Designing a nanobody against an MpsC domain protein

How does a binder cover an oily surface without leaving the charges around it unsatisfied? This site, on the Paenibacillus Na+-translocating membrane potential-generating system MpsC domain-containing protein, poses that problem: its helices and loops display leucine, valine and methionine among lysine, arginine and glutamate. All the structures here are computed models, and the binding outcomes are predictions drawn from them.

Target sequence: MNKEEEQAFRYTRELLMKSLLPELAAYLKESLAIEVGELFYDWGIHNASGMIVALIKNDDVPIDDYAGREEVHTQINEVTRKVQKEPVHTDSWWLGPRILIIKREGIMIPLEKELIGLGYENTLKTTKRKMEKRYLEDTTTIAPMLGKELADIYVDWDFDKDTSVIAYTFH

Starting nanobody: QVQLQESGGGLVQAGGSLRLSCAVSGITDPIAFNYWYRQAPGKQRELVAIIFLLGTEFYADSAKGRFTISRDNTKNTVYLQMDNLKPEDTAVYYCNAHVGSDDYWGQGTQVTVSS

Computed backbone of the complex, before any changes:
């Protein structure tokens, strides 16, 4: 698959998921009584996997005070500052021993708002995923600092709520 | 301190071409985006083109097919090649860079396209 075909495939996948995720949220509410606040989706860098992250609307998430938390937030905030702006708030927590979820809030910049208003939201997401995943993998020491081997990184945004989720998976 | 200096504007006849340059200096972080806006008298500012850190290009509909954005990373200089210019392209063109959490603006360069 050449570069242009790969880019078109990723764009088409993003459009399909944008239409399907609200139906998933409605199903979770109606069938399982789960109130979803935000839904996020991404495909792994190293392929063969995707991830859907649902943040449950309802309760304050307790702080996961895991070893290395402050340094994870420091490195995430620095990358975010260099490519967008420093988050107003960053939180993170483990889901079992192999998945680290990082939530960024208050990261949207004026150029991104303008692109969304002009109808280029999907193009913006495609570009940001490519840029931020490369930066996260190339410029941070998060995996070795946590004593883990990186498997994949997933990134998505809810622009309406000015929120983003990064998911690290480890071997 | 980050500074942007535009050049290359001027008066040109319809159908002609201009190349705008924007030299960026004083940066300590990578430039996440370089972009051009334009503003005609009495009109709202209009996004023209963007070049992202990894080289992806975006063009507003009014510029697509006629304008080309490019960047020379060794000189920290972004360019806007404007071809087949029309009188409605008359505006002050502003170079912009997003560095760190901040946006930086040039002072603008006038482009005037005569019919």
């Amino acid at each position: 698959m050449n570069k242009e075909e790969e880019q078109a495939f990723r764009y088409t996948r993003e459009l399909l998921m944008k239409s399907l995720l609200p139906e998933l949220a409605a199903y979770l509410k109606e069938s399982l009584a789960i109130e979803v606040g935000e839904l996020f989706y991404d495909w792994g860098i190293h392929n063969a996997s995707g991830m859907i992250v649902a943040l449950i609307k309802n309760d304050d998430v307790p702080i996961d005070d895991y070893a290395g938390r402050e340094e994870v937030h420091t490195q995430i905030n620095e990358v975010t500052r260099k490519v967008q702006k420093e988050p107003v708030h960053t939180d993170s927590w483990w889901l079992g021993p192999r998945i680290l979820i990082i939530k960024r809030e208050g990261i949207m910049i004026p150029l991104e708002k303008e692109l969304i208003g002009l109808g280029y939201e999907n193009t913006l997401k495609t570009t940001k995923r490519k840029m931020e995943k490369r930066y996260l993998e190339d410029t941070t020491t998060i995996a070795p600092m946590l004593g883990k081997e990186l498997a994949d990184i997933y990134v998505d945004w809810d622009f309406d709520k000015d929120t983003s989720v990064i998911a690290y998976t480890f071997h | 301190q980050v500074q942007l200096q535009e050049s290359g504007g001027g008066l040109v006849q319809a159908g002609g071409s201009l190349r705008l340059s924007c030299a960026v200096s004083g940066i300590t972080d990578p430039i996440a985006f370089n972009y051009w806006y334009r503003q005609a008298p009495g009109k709202q500012r209009e996004l023209v083109a963007i070049i992202f850190l990894l080289g992806t290009e975006f063009y507003a509909d009014s510029a697509k097919g006629r304008f080309t954005i490019s960047r020379d990373n060794t000189k920290n200089t972004v360019y806007l090649q404007m071809d087949n210019l029309k009188p409605e392209d008359t505006a002050v063109y502003y170079c912009n860079a997003h560095v760190g959490s901040d946006d930086y603006w040039g002072q603008g360069t006038q482009v005037t396209v005569s019919s």

Numbering runs sequentially along each chain and follows no antibody scheme. Every edit is to the binder, and each variant is compared with the best design so far, called the parent sequence.

Applied to the parent sequence, Leu53 to Pro with Tyr59 to Arg, both in CDR2, is predicted to disfavor binding strongly. Leu53 rests against target Met131 and Tyr135, while Tyr59 grazes target Tyr120. The variant has no reliable pose. Proline may distort the loop, but the two edits cannot be separated, and neither is kept.

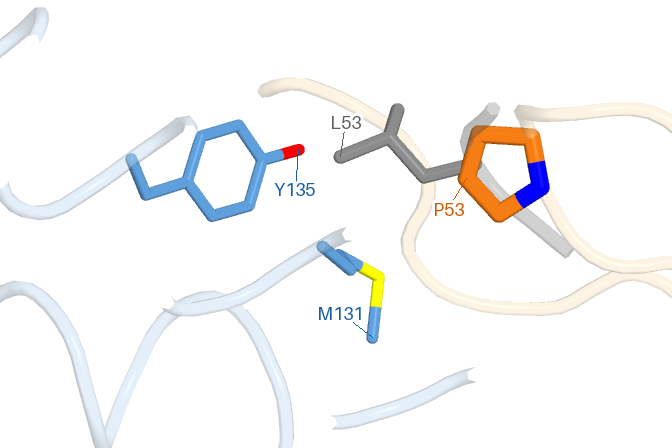
Leu53 to Pro beside target Met131 and Tyr135, with the old side chain in gray, the new one in orange and target residues in blue. The close-ups each come from a single predicted structure, whose polar contacts are dashed; the text follows the consensus of the predictions, so the two can differ.

For the variant combining Asp29 to Ser in CDR1 with Leu53 to Phe, we'd expect weaker binding than the parent's. Asp29 forms a salt bridge with target Arg81, though it also lies near the like charge of target Glu78. Serine gives up that charge, and phenylalanine may crowd target Met131 and Tyr135. Again the pose is uncertain, so these remain guesses, and the parent stands.

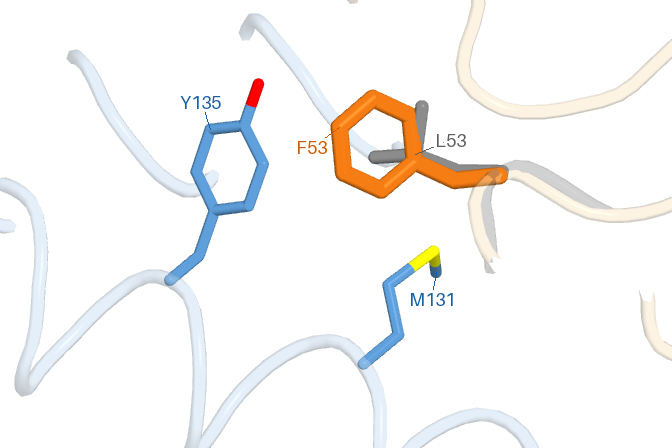
Leu53 to Phe near target Met131 and Tyr135, with the variant laid onto the earlier design's pose.

If Ala32 to Val is engineered into CDR1, the target is expected to find this binder a much looser partner. Ala32 nestles against target Val83, and with valine no trustworthy pose emerges. Perhaps there is room for a methyl group but not a branched side chain. Alanine stays.

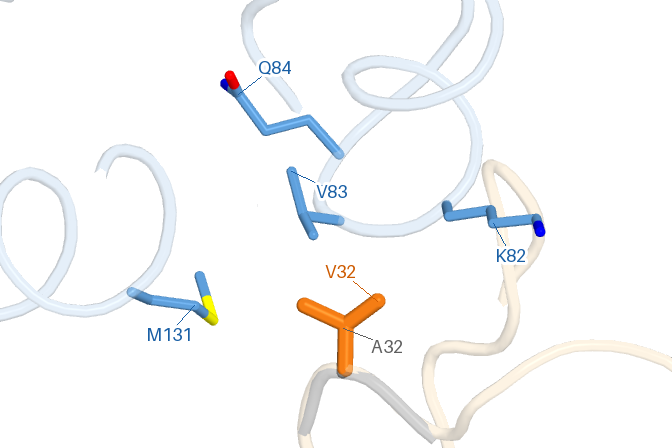
Ala32 to Val near target Lys82, Val83, Gln84 and Met131, with the variant laid onto the earlier design's pose.

The modeled complex suggests that Leu54 to Asp, in CDR2, tightens binding. Leucine lies against target Met131 and Arg134, whereas aspartate only brushes target Lys130 and Arg134. No salt bridge appears, but a negative charge plausibly suits these positive neighbors better than a hydrocarbon does. This variant becomes the parent sequence.

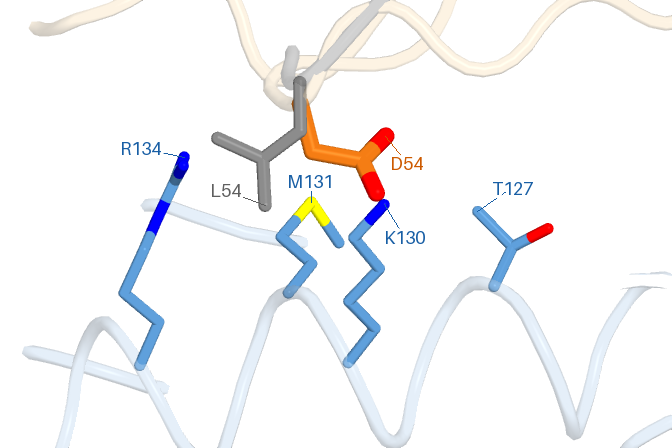
Leu54 to Asp among target Thr127, Lys130, Met131 and Arg134.

With Ser101 to Gly in CDR3, the complex is predicted to hold together more tightly than the parent's. Serine touches target Lys85 and hydrogen-bonds to the backbone of target Glu86. Glycine trades these for a backbone-to-backbone hydrogen bond with target Arg81, perhaps because its flexibility lets the loop settle differently. Gly101 joins Asp54 in the parent sequence.

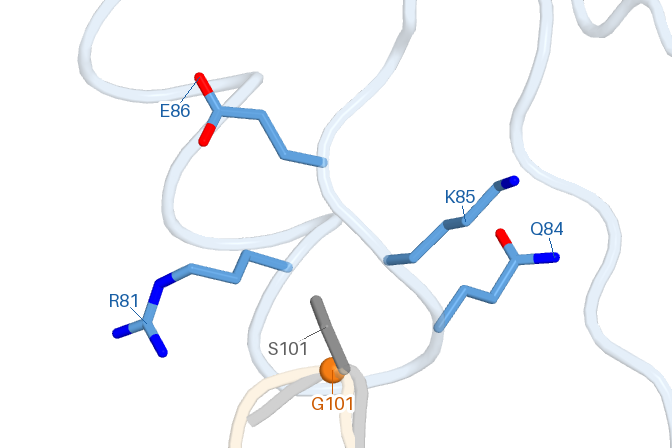
Ser101 to Gly near target Arg81, Gln84, Lys85 and Glu86.

My prediction is that Tyr35 to Pro, in CDR1, leaves binding about unchanged. Tyrosine presses on target Leu111, proline scarcely reaches it, and binder Leu47 loses its hold on the same residue. The contacts do not explain why this costs so little. With nothing gained, Tyr35 stays.

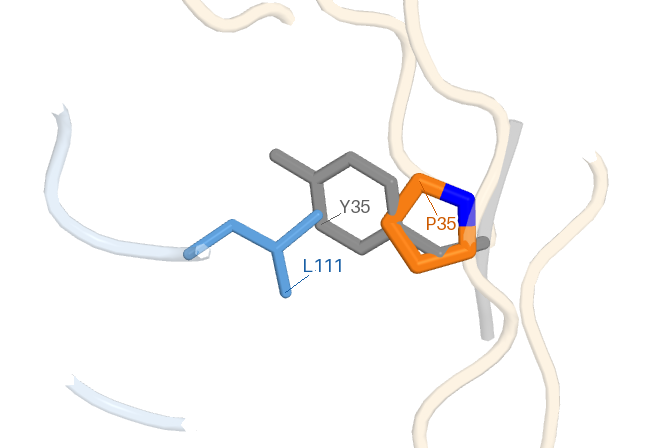
Tyr35 to Pro beside target Leu111.

Applied to the parent sequence, Asp29 to Phe with Phe58 to Gly in CDR2 is predicted to disfavor binding strongly. Asp29 loses its salt bridge to target Arg81 and its contact with target Lys82, and the new ring merely skims target Tyr135. Phe58 covers target Leu115 and Tyr120, while glycine hardly touches even Tyr120.

The interface also rearranges. Binder Ala32 moves from target Val83 to Met131, binder Phe33 and Leu53 leave target Ile109 and Tyr135 respectively, and binder Phe52 picks up target Leu115 and Thr123. Uncovering a hydrophobic patch is a plausible cost, but either edit could be responsible. Both are dropped.

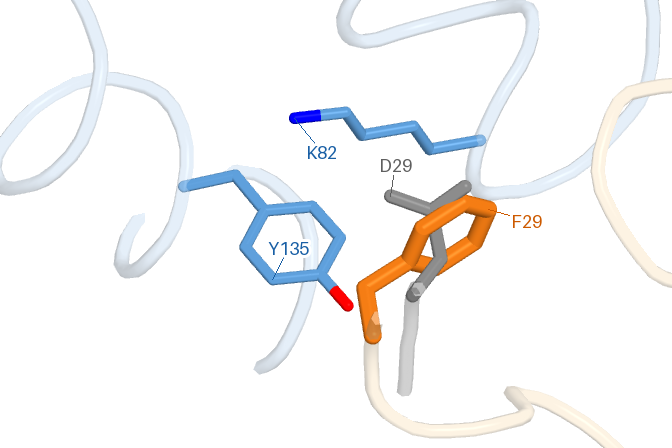
Asp29 to Phe with target Lys82 and Tyr135, the old binder laid onto the new pose.

For the Gly55 to Gln variant, in CDR2, we'd expect binding on par with the parent's. Both residues make a backbone hydrogen bond to target Lys3, so the added side chain seems to contribute little. Glycine is retained.

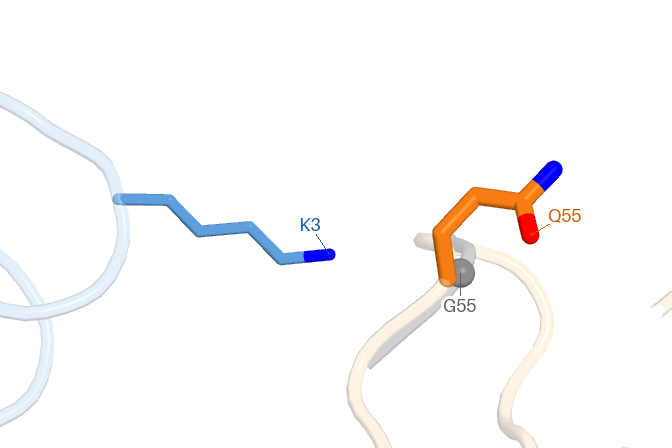
Gly55 to Gln beside target Lys3.

If Asp102 to Val is engineered into CDR3, the target is expected to find an essentially unchanged partner. Neither residue touches the target consistently, which probably explains why losing the charge hardly matters. The parent stands.

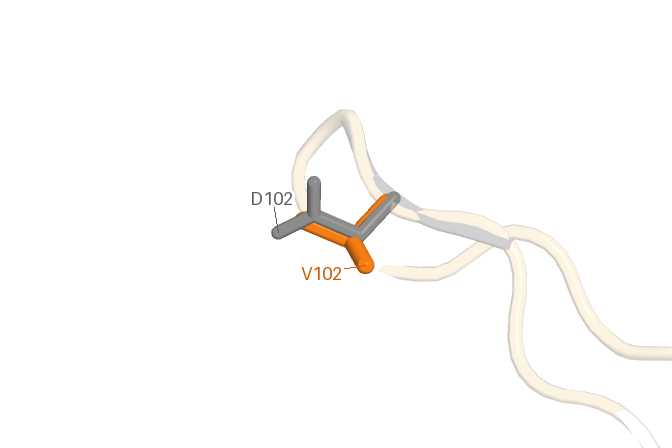
Asp102 to Val, with no target residue close enough to draw.

The modeled complex suggests that Phe52 to Leu, in CDR2, loosens binding. Both side chains lean on target Thr127, but the variant loses a hydrogen bond between binder framework Asp61 and target Tyr120. The broad ring may fill this space better and help seat the loop. Phenylalanine stays.

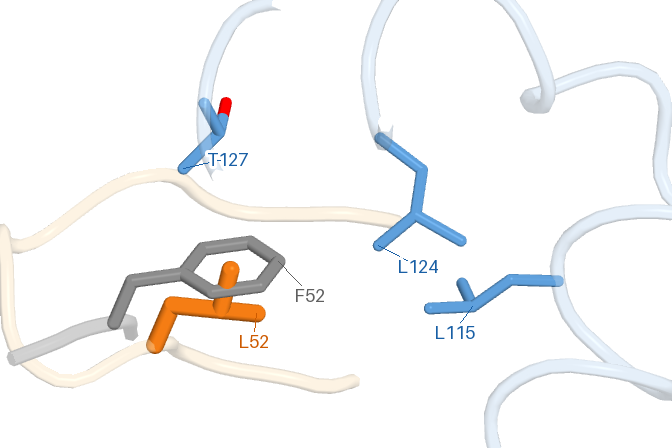
Phe52 to Leu among target Leu115, Leu124 and Thr127.

With Phe58 to Ile and, in CDR3, Gly100 to Asn, the complex is predicted to be tighter than the parent's. Isoleucine keeps the contacts with target Leu115 and Tyr120 and adds target Thr123. Position 100 exchanges a backbone hydrogen bond to target Arg81 for packing against it. Meanwhile binder Phe52 reaches target Leu124, and binder Asp54 both touches and hydrogen-bonds to target Thr127.

There are losses too. Binder Asp29 leaves both target Arg81 and the repulsive Glu78, and the bond from binder Asp61 to target Tyr120 disappears, so neither pairing seems essential. CDR2 may now fit the helices more closely, although neither edit alone can be credited. Both enter the parent sequence.

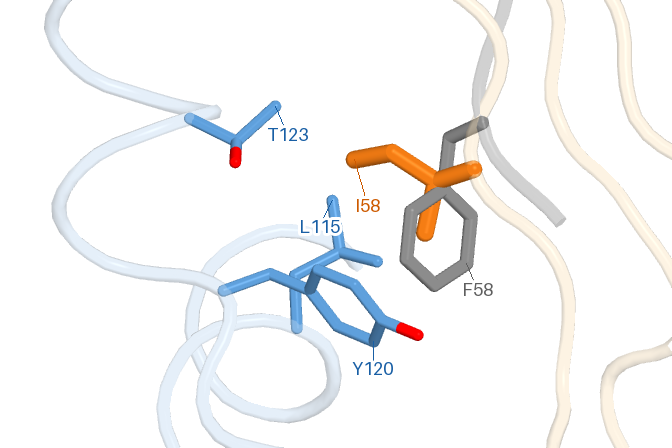
Phe58 to Ile against target Leu115, Tyr120 and Thr123.

My prediction is that Leu53 to Ser leaves binding much as it is. In this parent, leucine's one steady partner is target Met131, which serine only grazes. That contact looks dispensable here, so its loss alone is a doubtful explanation for the earlier proline and phenylalanine results. Leucine is retained.

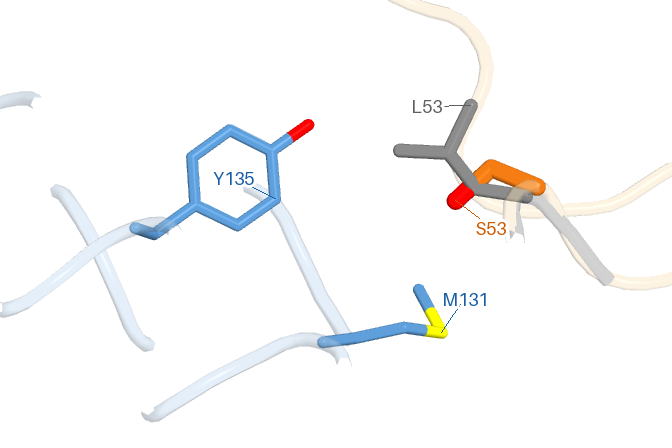
Leu53 to Ser near target Met131 and Tyr135.

Applied to the parent sequence, Asn34 to Glu in CDR1 with Glu57 to Ile in CDR2 is predicted to be roughly binding-neutral. Neither position has a lasting target contact before or after, so the relocated charge apparently finds no partner. Neither edit is kept.

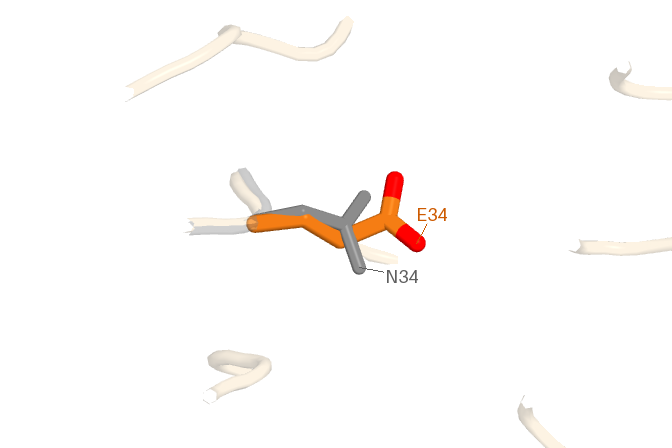
Asn34 to Glu, with no target residue close enough to draw.

For the variant pairing Ala32 to Ile with Asp102 to Gly, we'd expect weaker binding than the parent's. Isoleucine keeps target Val83 and adds target Met131, and binder Tyr37 gains packing on target Glu114, but binder Asp54 loses its packing on target Thr127. Position 102 still makes no steady contact. Given the earlier valine result, crowding at 32 is the likelier cause, although glycine could also unsettle CDR3. The parent stands.

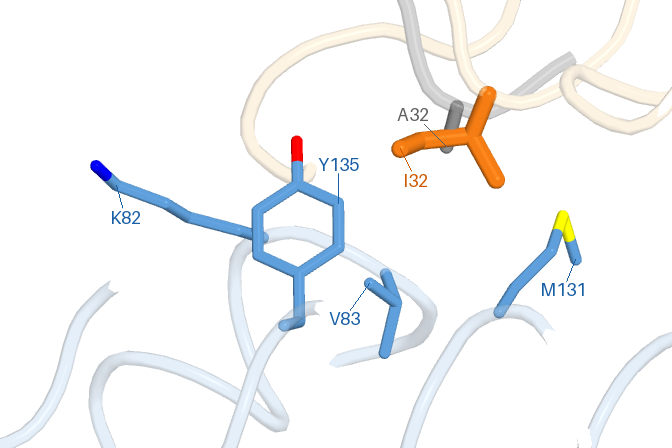
Ala32 to Ile among target Lys82, Val83, Met131 and Tyr135.

If Glu57 to Ile is engineered in alone, the target is expected to find much the same partner. Neither side chain engages the target steadily, in agreement with the earlier paired variant. The edit is not kept.

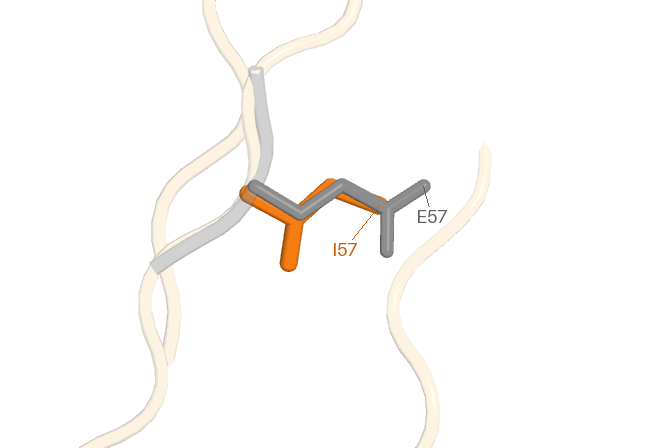
Glu57 to Ile, with no target residue close enough to draw.

The best design overall carries Leu54 to Asp, Phe58 to Ile, Gly100 to Asn and Ser101 to Gly. It is predicted to bind far better than the starting nanobody, and its interface is modeled with confidence.

Final nanobody: QVQLQESGGGLVQAGGSLRLSCAVSGITDPIAFNYWYRQAPGKQRELVAIIFLDGTEIYADSAKGRFTISRDNTKNTVYLQMDNLKPEDTAVYYCNAHVNGDDYWGQGTQVTVSS

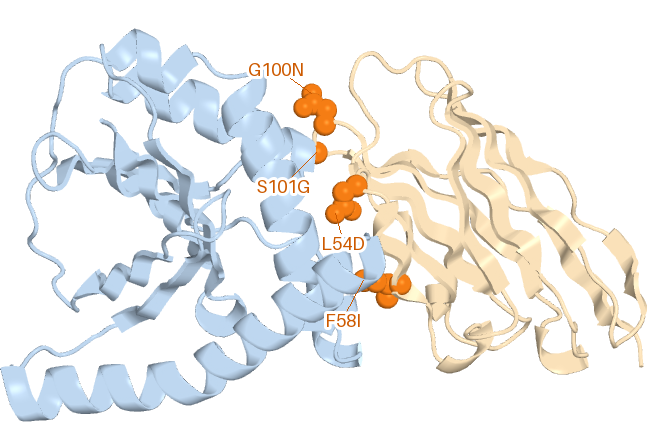
The whole final complex, with the target in pale blue, the binder in pale orange and the side chains that differ from the start as orange spheres.

The predictions favor a hydrophobic center with polar partners around it. Binder Phe33, Tyr35, Leu47 and Ile50 surround target Leu111. An aromatic ring at binder position 52 covers target Leu124, Thr127 and Met131, and a substantial nonpolar side chain at 58, here isoleucine, covers target Leu115, Tyr120 and Thr123. Binder Tyr37 hydrogen-bonds to target Glu114, binder Lys64 and the Tyr59 backbone to target Tyr120, and binder His98 to the backbone of target Gln84.

The models also prefer aspartate at binder position 54, near target Thr127 and Lys130, and glycine at 101, which meets target Arg81 alongside binder Asn100. They argue against branched side chains at 32, where alanine fits target Val83, and against leucine at 52. Proline or phenylalanine at 53, and glycine at 58, deserve caution, though each appears only with a second edit. The substitutions tried at 34, 55, 57 and 102 offer no predicted gain.